# Mutating a minibinder against RecX

The target is the regulatory protein RecX from Cytophagales.

Target sequence: MERSDLLKHAKAKAAKYCAGRERSPKQVLDKCQAWELTEEEALELLQQLVHERFVDEHRFARAFCHDKFEFNQWGKIRIRQELSRHQVSESAMSEGLTAISDERYEQVLQDLASRKWESLHREENDWVRKQKTMAYLMRKGFEMSLVSSITDQLPHTNS

Starting binder sequence: GLSKEELVRRLDEGELTPEQRFELLFRLAFMDDPDEDGGDETEEELDELVEDLAAKHFTPEEFAQTEDVFEEVFEKLLEARRR

Modelled complex:
């Protein structure tokens, strides 16, 4: 098999891979490595995909942040942590996270807090119930200043 | 080292400052974070473990006051995950 035919085949596979969903540059390079391209060939292919708009780290970061926030209900701490594993630029990461509106962010946090608090109705100790609610929200990745503020507004239990 | 059981043991047995306890709890909360969607079917089990340990080892006031430690631990996790 000629090398040029291998590279044309790899580009077709990469374009198909990118067409299915937004892909980070890292994801494309990892695929190229799995397809046994050299590092130079992989970088050249990535440059072509970026030039042709198949790959854009800013589009990737926006899609990632939107999907994790809207469908997984992750807070920005957790989204940023997972997005950093894709090694996108700080500019792309900031743009994606900033696209989540403050109002929507607080609404989702309030909904999560209320639902978790209600689910803990058997917890008769209000301090324990509040603490478990806060820990849940921390693990979802919400900032602790916001978590504390929101949980302070939860209704008192009848104990 | 840093297994789930070791983190729990250190929380239960250590003479730790609130900041040190929060660091261990936070490491547990974000343990085993895969490259993809961040989890498997154990999310609910880990939720309950973290909630129970938070309730056992902190007051809500102590937990809320860990904001500076939160940022420091977060930066350590980011550093550890970069390759």

Every structure and binding outcome here is predicted by computation, and none is measured.

1. What happens on mutating the binder's glutamate 43 to asparagine and valine 50 to alanine? Both lie in helix 3, where Glu43 forms salt bridges with target Arg78 and Arg139, and Val50 rests against Arg139. Predicted binding is far weaker, and the starting design remains the running best. No reliable pose emerges, perhaps because charge pairing and nonpolar contact around Arg139 are reduced together.

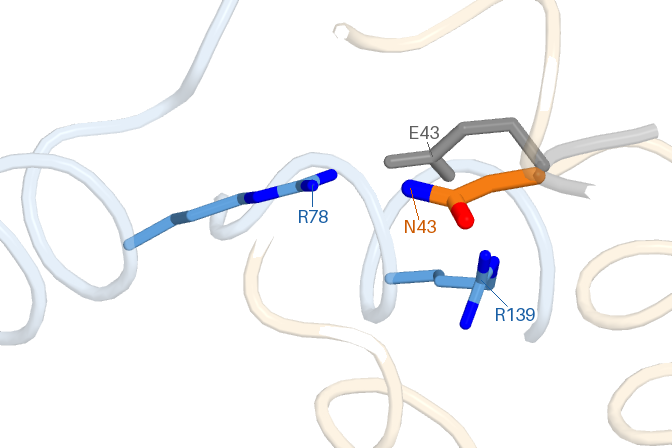
Glutamate 43 to asparagine near target Arg78 and Arg139, with the old side chain gray, the new one orange and target residues blue. Only one of the repeated predictions is pictured each time, with dashes for its possible hydrogen bonds; some don't hold up in repeat predictions, and the text doesn't count them.

2. How do aspartate 47 to asparagine and alanine 55 to valine fare? In helix 3, Asp47 touches target Tyr136 and pairs with Arg139, while Ala55 meets Lys132. The mutations are predicted to strengthen binding, and both enter the running best. Asn47 stays against Tyr136 and hydrogen-bonds to Arg139, while Val55 additionally reaches target Val128 and Gln131. Binder Ala54 and Phe58 gain backbone hydrogen bonds to Gln131. A snugger fit is plausible, though neither mutation can be credited alone.

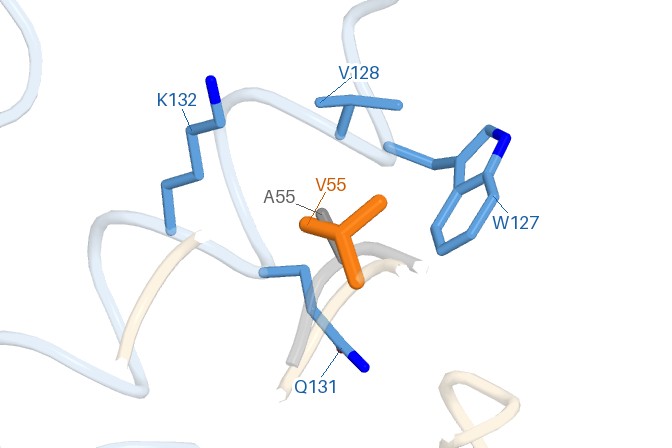
Alanine 55 to valine, with target Trp127, Val128, Gln131 and Lys132.

3. What about leucine 46 to glycine with valine 55 to isoleucine? Leu46, in helix 3, leans on target Arg139, and Val55 contacts Val128, Gln131 and Lys132. Predicted binding is about the same, so neither is kept. Gly46 hardly reaches Arg139, while Ile55 adds target Trp127. Either both changes are tolerated or their effects cancel.

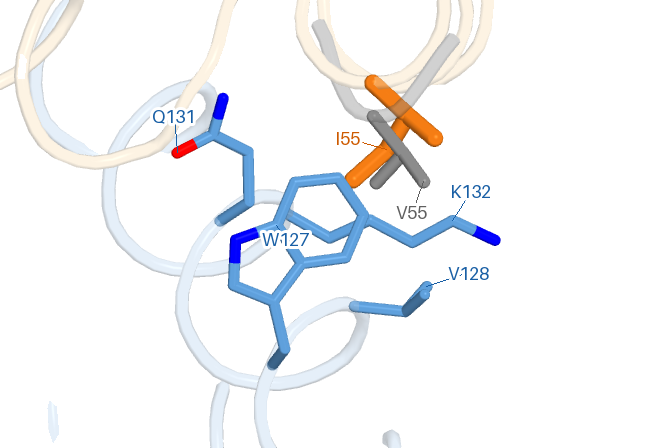
Valine 55 to isoleucine, with target Trp127, Val128, Gln131 and Lys132.

4. What follows from phenylalanine 30 to serine and glutamate 51 to aspartate? Phe30, in helix 2, lies against target Ile77, Arg78, Gln81, Arg139 and Gly141. Glu51, in helix 3, pairs with target Lys116 and touches Lys132. These mutations are predicted to weaken binding greatly and are dropped. The binder has no dependable placement. Losing the ring's broad contact could explain this, as could an acid too short to reach Lys116.

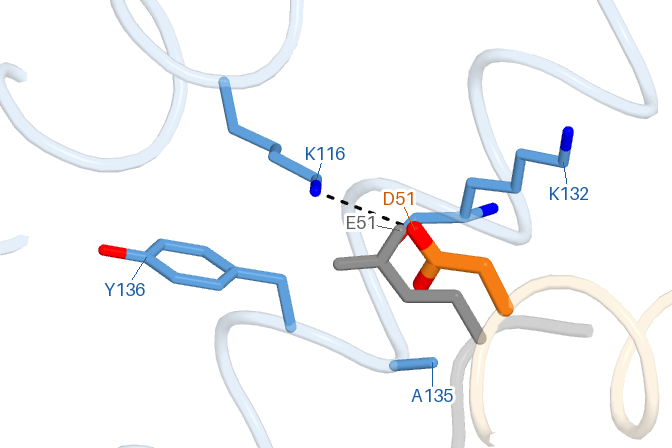
Glutamate 51 to aspartate, with target Lys116, Lys132, Ala135 and Tyr136.

5. Does arginine 81 to lysine make a difference? The binder's Arg81, in helix 4, touches target Gln81 and Arg85 and forms a salt bridge with Glu82. Predicted binding hardly moves, and the running best stands. Lysine keeps the same neighbors, including the like-charged Arg85, but loses the bridge, which apparently matters little.

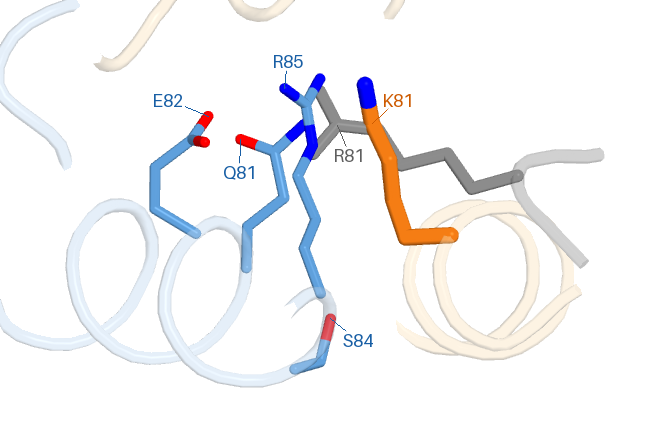
Arginine 81 to lysine, with target Gln81, Glu82, Ser84 and Arg85.

6. How does valine 55 to leucine compare? Val55 sits against target Val128, Gln131 and Lys132. Predicted binding is weaker, so valine stays. Leu55 loses Lys132, and binder Asp52 loses its salt bridge to that lysine. Since isoleucine appeared tolerable, the site may prefer side chains that branch next to the backbone.

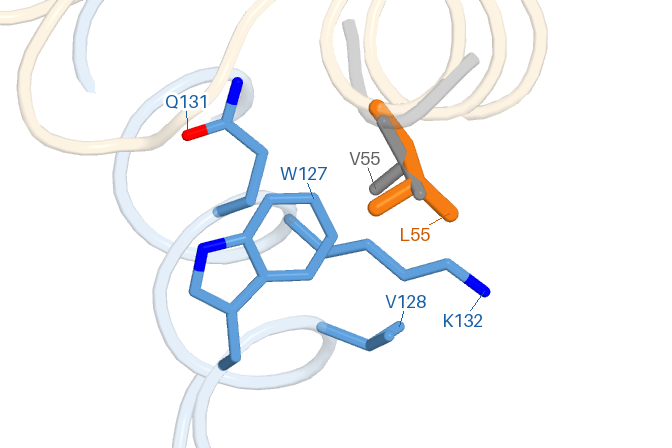
Valine 55 to leucine, with target Trp127, Val128, Gln131 and Lys132.

7. What does leucine 25 to asparagine do? Leu25, in helix 2, presses against target Met138. This mutation is predicted to weaken binding sharply and is discarded. The model finds no trustworthy arrangement for the complex. A polar amide probably makes a poor partner for the greasy methionine, and it may also destabilize the helix.

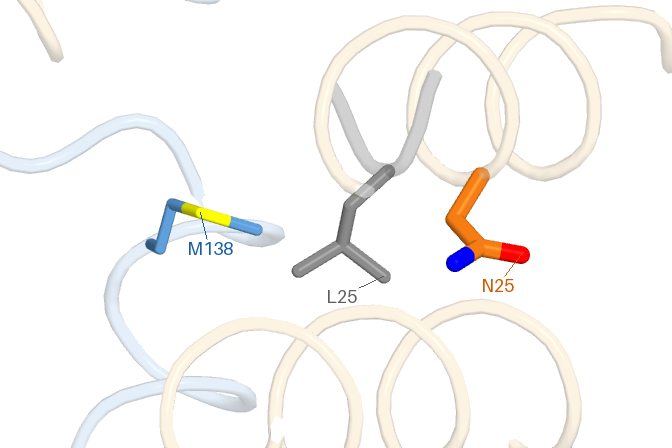
Leucine 25 to asparagine near target Met138, with the variant overlaid on the earlier design's pose.

8. What comes of phenylalanine 22 to leucine and alanine 29 to proline? In helix 2, Phe22 contacts target Met138, while Ala29 touches Arg139 and makes a backbone hydrogen bond to it. Predicted binding is much weaker, and both are rejected. Leu22 only grazes Met138, Pro29 has no lasting target contact, and binder Leu25 and Phe30 lose contacts too. Proline may distort the helix, although the smaller residue at 22 could also contribute.

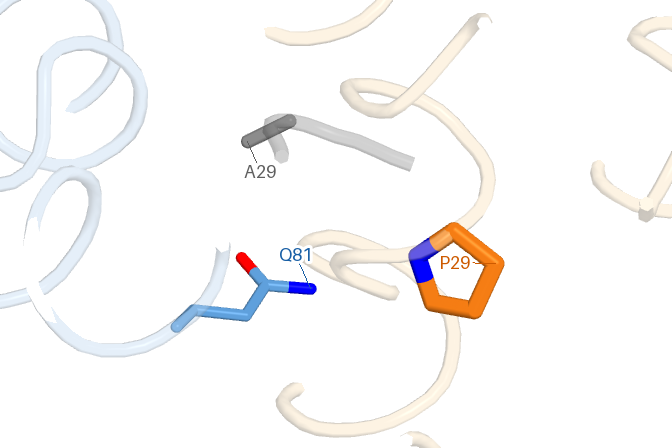
Alanine 29 to proline with target Gln81, the old binder overlaid on the new pose.

9. What is the effect of phenylalanine 26 to histidine with glutamate 43 to aspartate? Phe26, in helix 2, just brushes target Ile77 and Met138, and Glu43 bridges Arg78 and Arg139. The pair is predicted to weaken binding and is set aside. His26 settles against Met138, Asp43 loses both salt bridges, and binder Val50 leaves Arg139. A polar ring beside methionine or a looser hold on the arginines might be responsible.

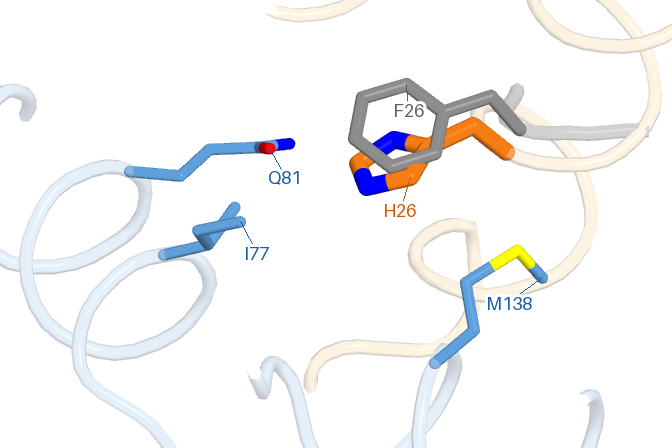
Phenylalanine 26 to histidine, with target Ile77, Gln81 and Met138.

10. Does phenylalanine 58 to leucine change anything? Phe58, in the loop after helix 3, makes a backbone hydrogen bond to target Gln131. Predicted binding is weaker, so phenylalanine remains. The bond survives, and the local contacts do not explain the result, though binder Glu67 slips away from target Ser145.

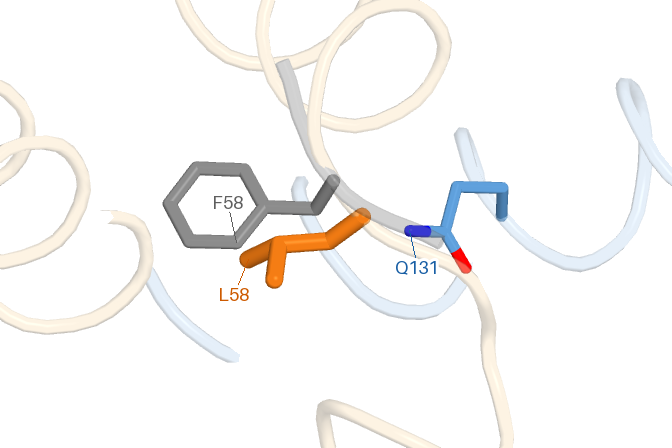
Phenylalanine 58 to leucine, with target Gln131.

11. What happens with alanine 54 to glutamine? Ala54, in helix 3, makes a backbone hydrogen bond to target Gln131. Predicted binding becomes far weaker, and alanine is retained. Gln54 meets target Ala135, but the hydrogen bond disappears and binder Phe63 loses both Gln131 and Ala135. The longer side chain probably wedges apart closely fitting surfaces.

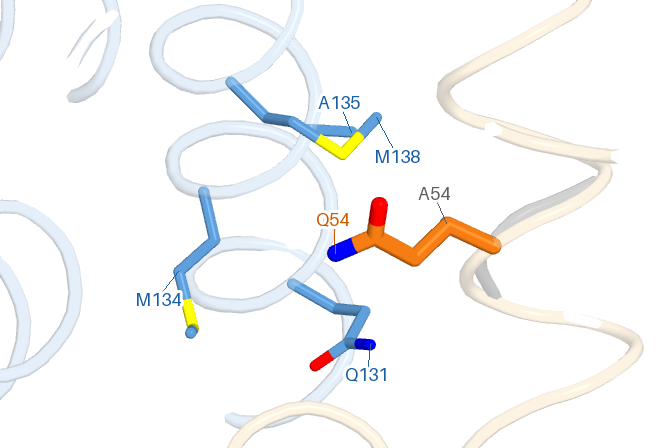
Alanine 54 to glutamine, with target Gln131, Met134, Ala135 and Met138.

12. How do phenylalanine 70 to glutamine and phenylalanine 74 to serine fare? In helix 4, Phe70 touches target Ile77, and Phe74 lies against Arg80 and Gln81. Predicted binding is stronger, and both join the running best. Gln70 keeps Ile77, adds target Met144 and hydrogen-bonds to the backbone of Phe142 and Met144. Ser74 hydrogen-bonds to target Gln81. Together they seem to satisfy polar groups that the rings could not.

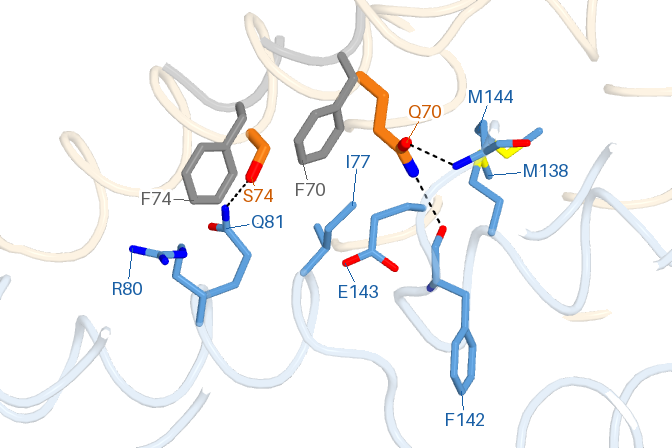
Phenylalanine 70 to glutamine and phenylalanine 74 to serine, with target Ile77, Arg80, Gln81, Met138 and Phe142 through Met144.

13. What does glutamate 43 to aspartate do alone? Glu43 still pairs with target Arg78 and Arg139. Predicted binding is essentially unchanged, and glutamate stays. Asp43 holds only Arg139, while binder Asp40 gains a salt bridge to target Lys140. Either acid seems adequate, which casts suspicion on His26 in trial 9, although the surrounding design has since changed.

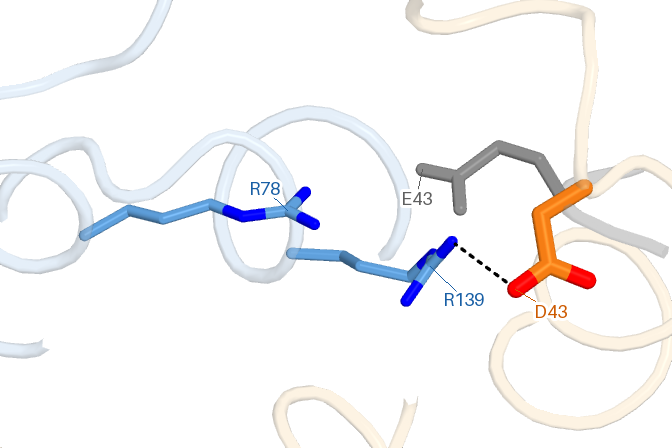
Glutamate 43 to aspartate, with target Arg78 and Arg139.

14. What about glutamine 70 to arginine with serine 74 to phenylalanine? Gln70 touches target Ile77 and Met144 and bonds to the backbone of Phe142 and Met144, while Ser74 bonds to Gln81. The mutations are predicted to weaken binding severely, and neither is kept. Arg70 touches only Met144, and Phe74 lies against target Ile77 and Arg80. Both positions lose their hydrogen bonds, and the added bulk may worsen the fit further.

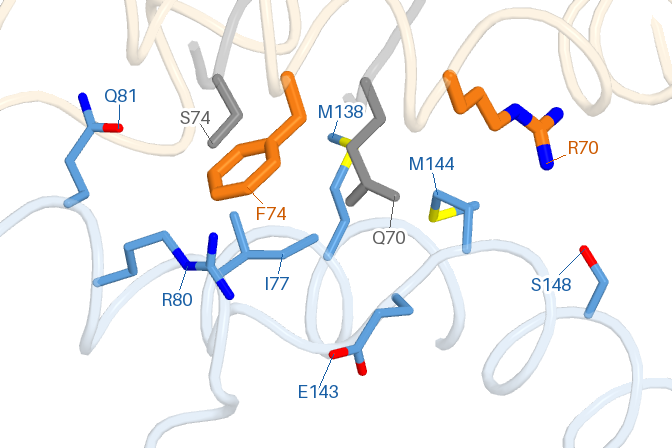
Glutamine 70 to arginine and serine 74 to phenylalanine, with target Ile77, Arg80, Gln81, Met138, Glu143, Met144 and Ser148.

15. Does leucine 46 to lysine matter? Leu46 rests against target Arg139. Predicted binding stays about level, leaving the running best as it is. Lys46 keeps the contact despite placing like charges close together. Along with the earlier glycine, this suggests a permissive position.

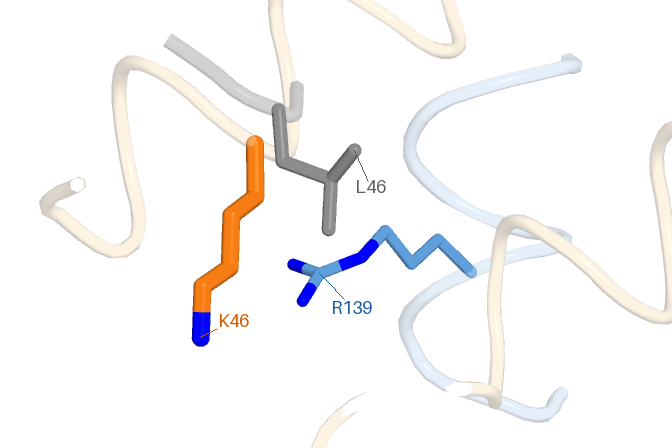
Leucine 46 to lysine, with target Arg139.

16. What follows from glutamate 61 to glutamine? Glu61, early in helix 4, has no consistent contact with the target. There is no real change in predicted binding, and the mutation is not adopted. Gln61 touches target Trp127, but this peripheral contact seems to add little.

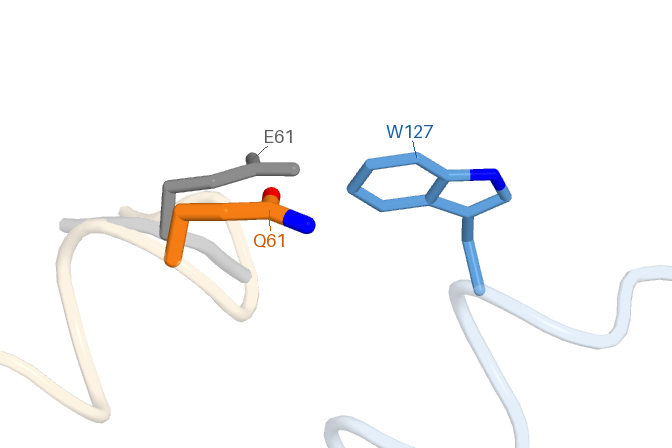
Glutamate 61 to glutamine, with target Trp127.

17. How does glutamate 67 to arginine compare? Glu67, in helix 4, touches target Ser145 and hydrogen-bonds to it. The mutation is predicted to strengthen binding and becomes part of the running best. Arg67 gives up the hydrogen bond but lies against both Met144 and Ser145. Its long side chain may cover the methionine better, and removing an acid near target Glu143 might also help.

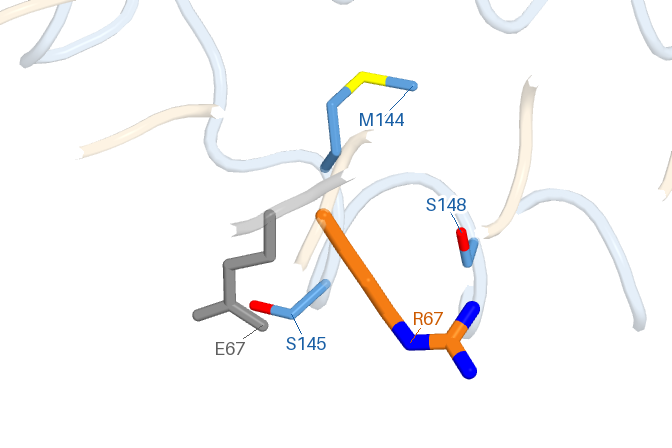
Glutamate 67 to arginine, with target Met144, Ser145 and Ser148.

18. What comes of phenylalanine 30 to threonine and arginine 67 to serine? Phe30 contacts target Ile77, Arg78, Gln81, Arg139 and Gly141, and Arg67 touches Met144 and Ser145. Predicted binding is weaker, so both are dropped. Ser67 keeps those neighbors, whereas Thr30 trades all of the ring's contacts for a backbone hydrogen bond to target Arg85. The missing ring is the likelier cause, though it is never tested alone.

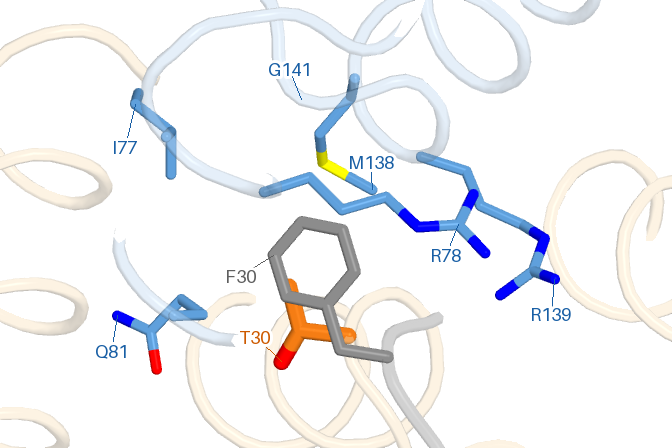
Phenylalanine 30 to threonine, with target Ile77, Arg78, Gln81, Met138, Arg139 and Gly141.

The best design overall comes from trial 17 and carries Asn47, Val55, Arg67, Gln70 and Ser74. Its predicted binding is far stronger than that of the starting design.

Final binder sequence: GLSKEELVRRLDEGELTPEQRFELLFRLAFMDDPDEDGGDETEEELNELVEDLAVKHFTPEEFAQTRDVQEEVSEKLLEARRR

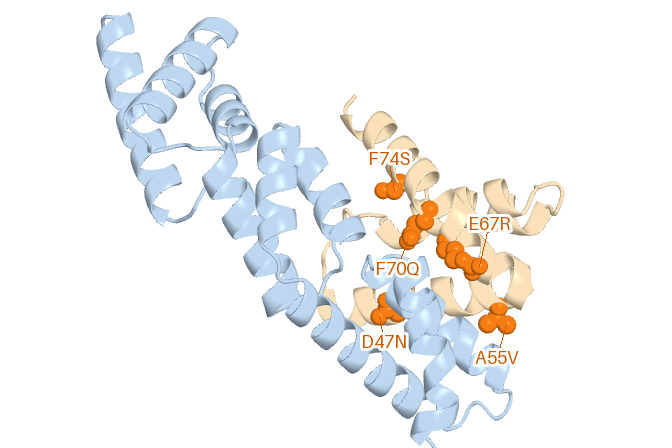
The final complex, with the target pale blue, the binder pale orange and side chains that differ from the start as orange spheres.

What does this target want from a binder? The predictions favor nonpolar cover for target Met138, from binder Leu25 and probably Phe22, and a broad ring at position 30 beside target Ile77, Arg78 and Gln81. Around target Arg139, they favor an acid at 43, supported by Asn47 and Val50. Near target Gln131 and Lys132, they favor a small residue at 54, a compact branched one at 55 and phenylalanine at 58, with Glu51 reaching target Lys116.

Along helix 4, the preferred combination is Arg67 against target Met144, with Gln70 and Ser74 hydrogen-bonding to the target's backbone and Gln81. Binder positions 46, 61 and 81 accept the changes tried. The predictions argue against asparagine at 25, glutamine at 54 and leucine at 55 or 58. On evidence from paired mutations, they also discourage proline at 29, small polar residues at 30 and bulky side chains at both 70 and 74.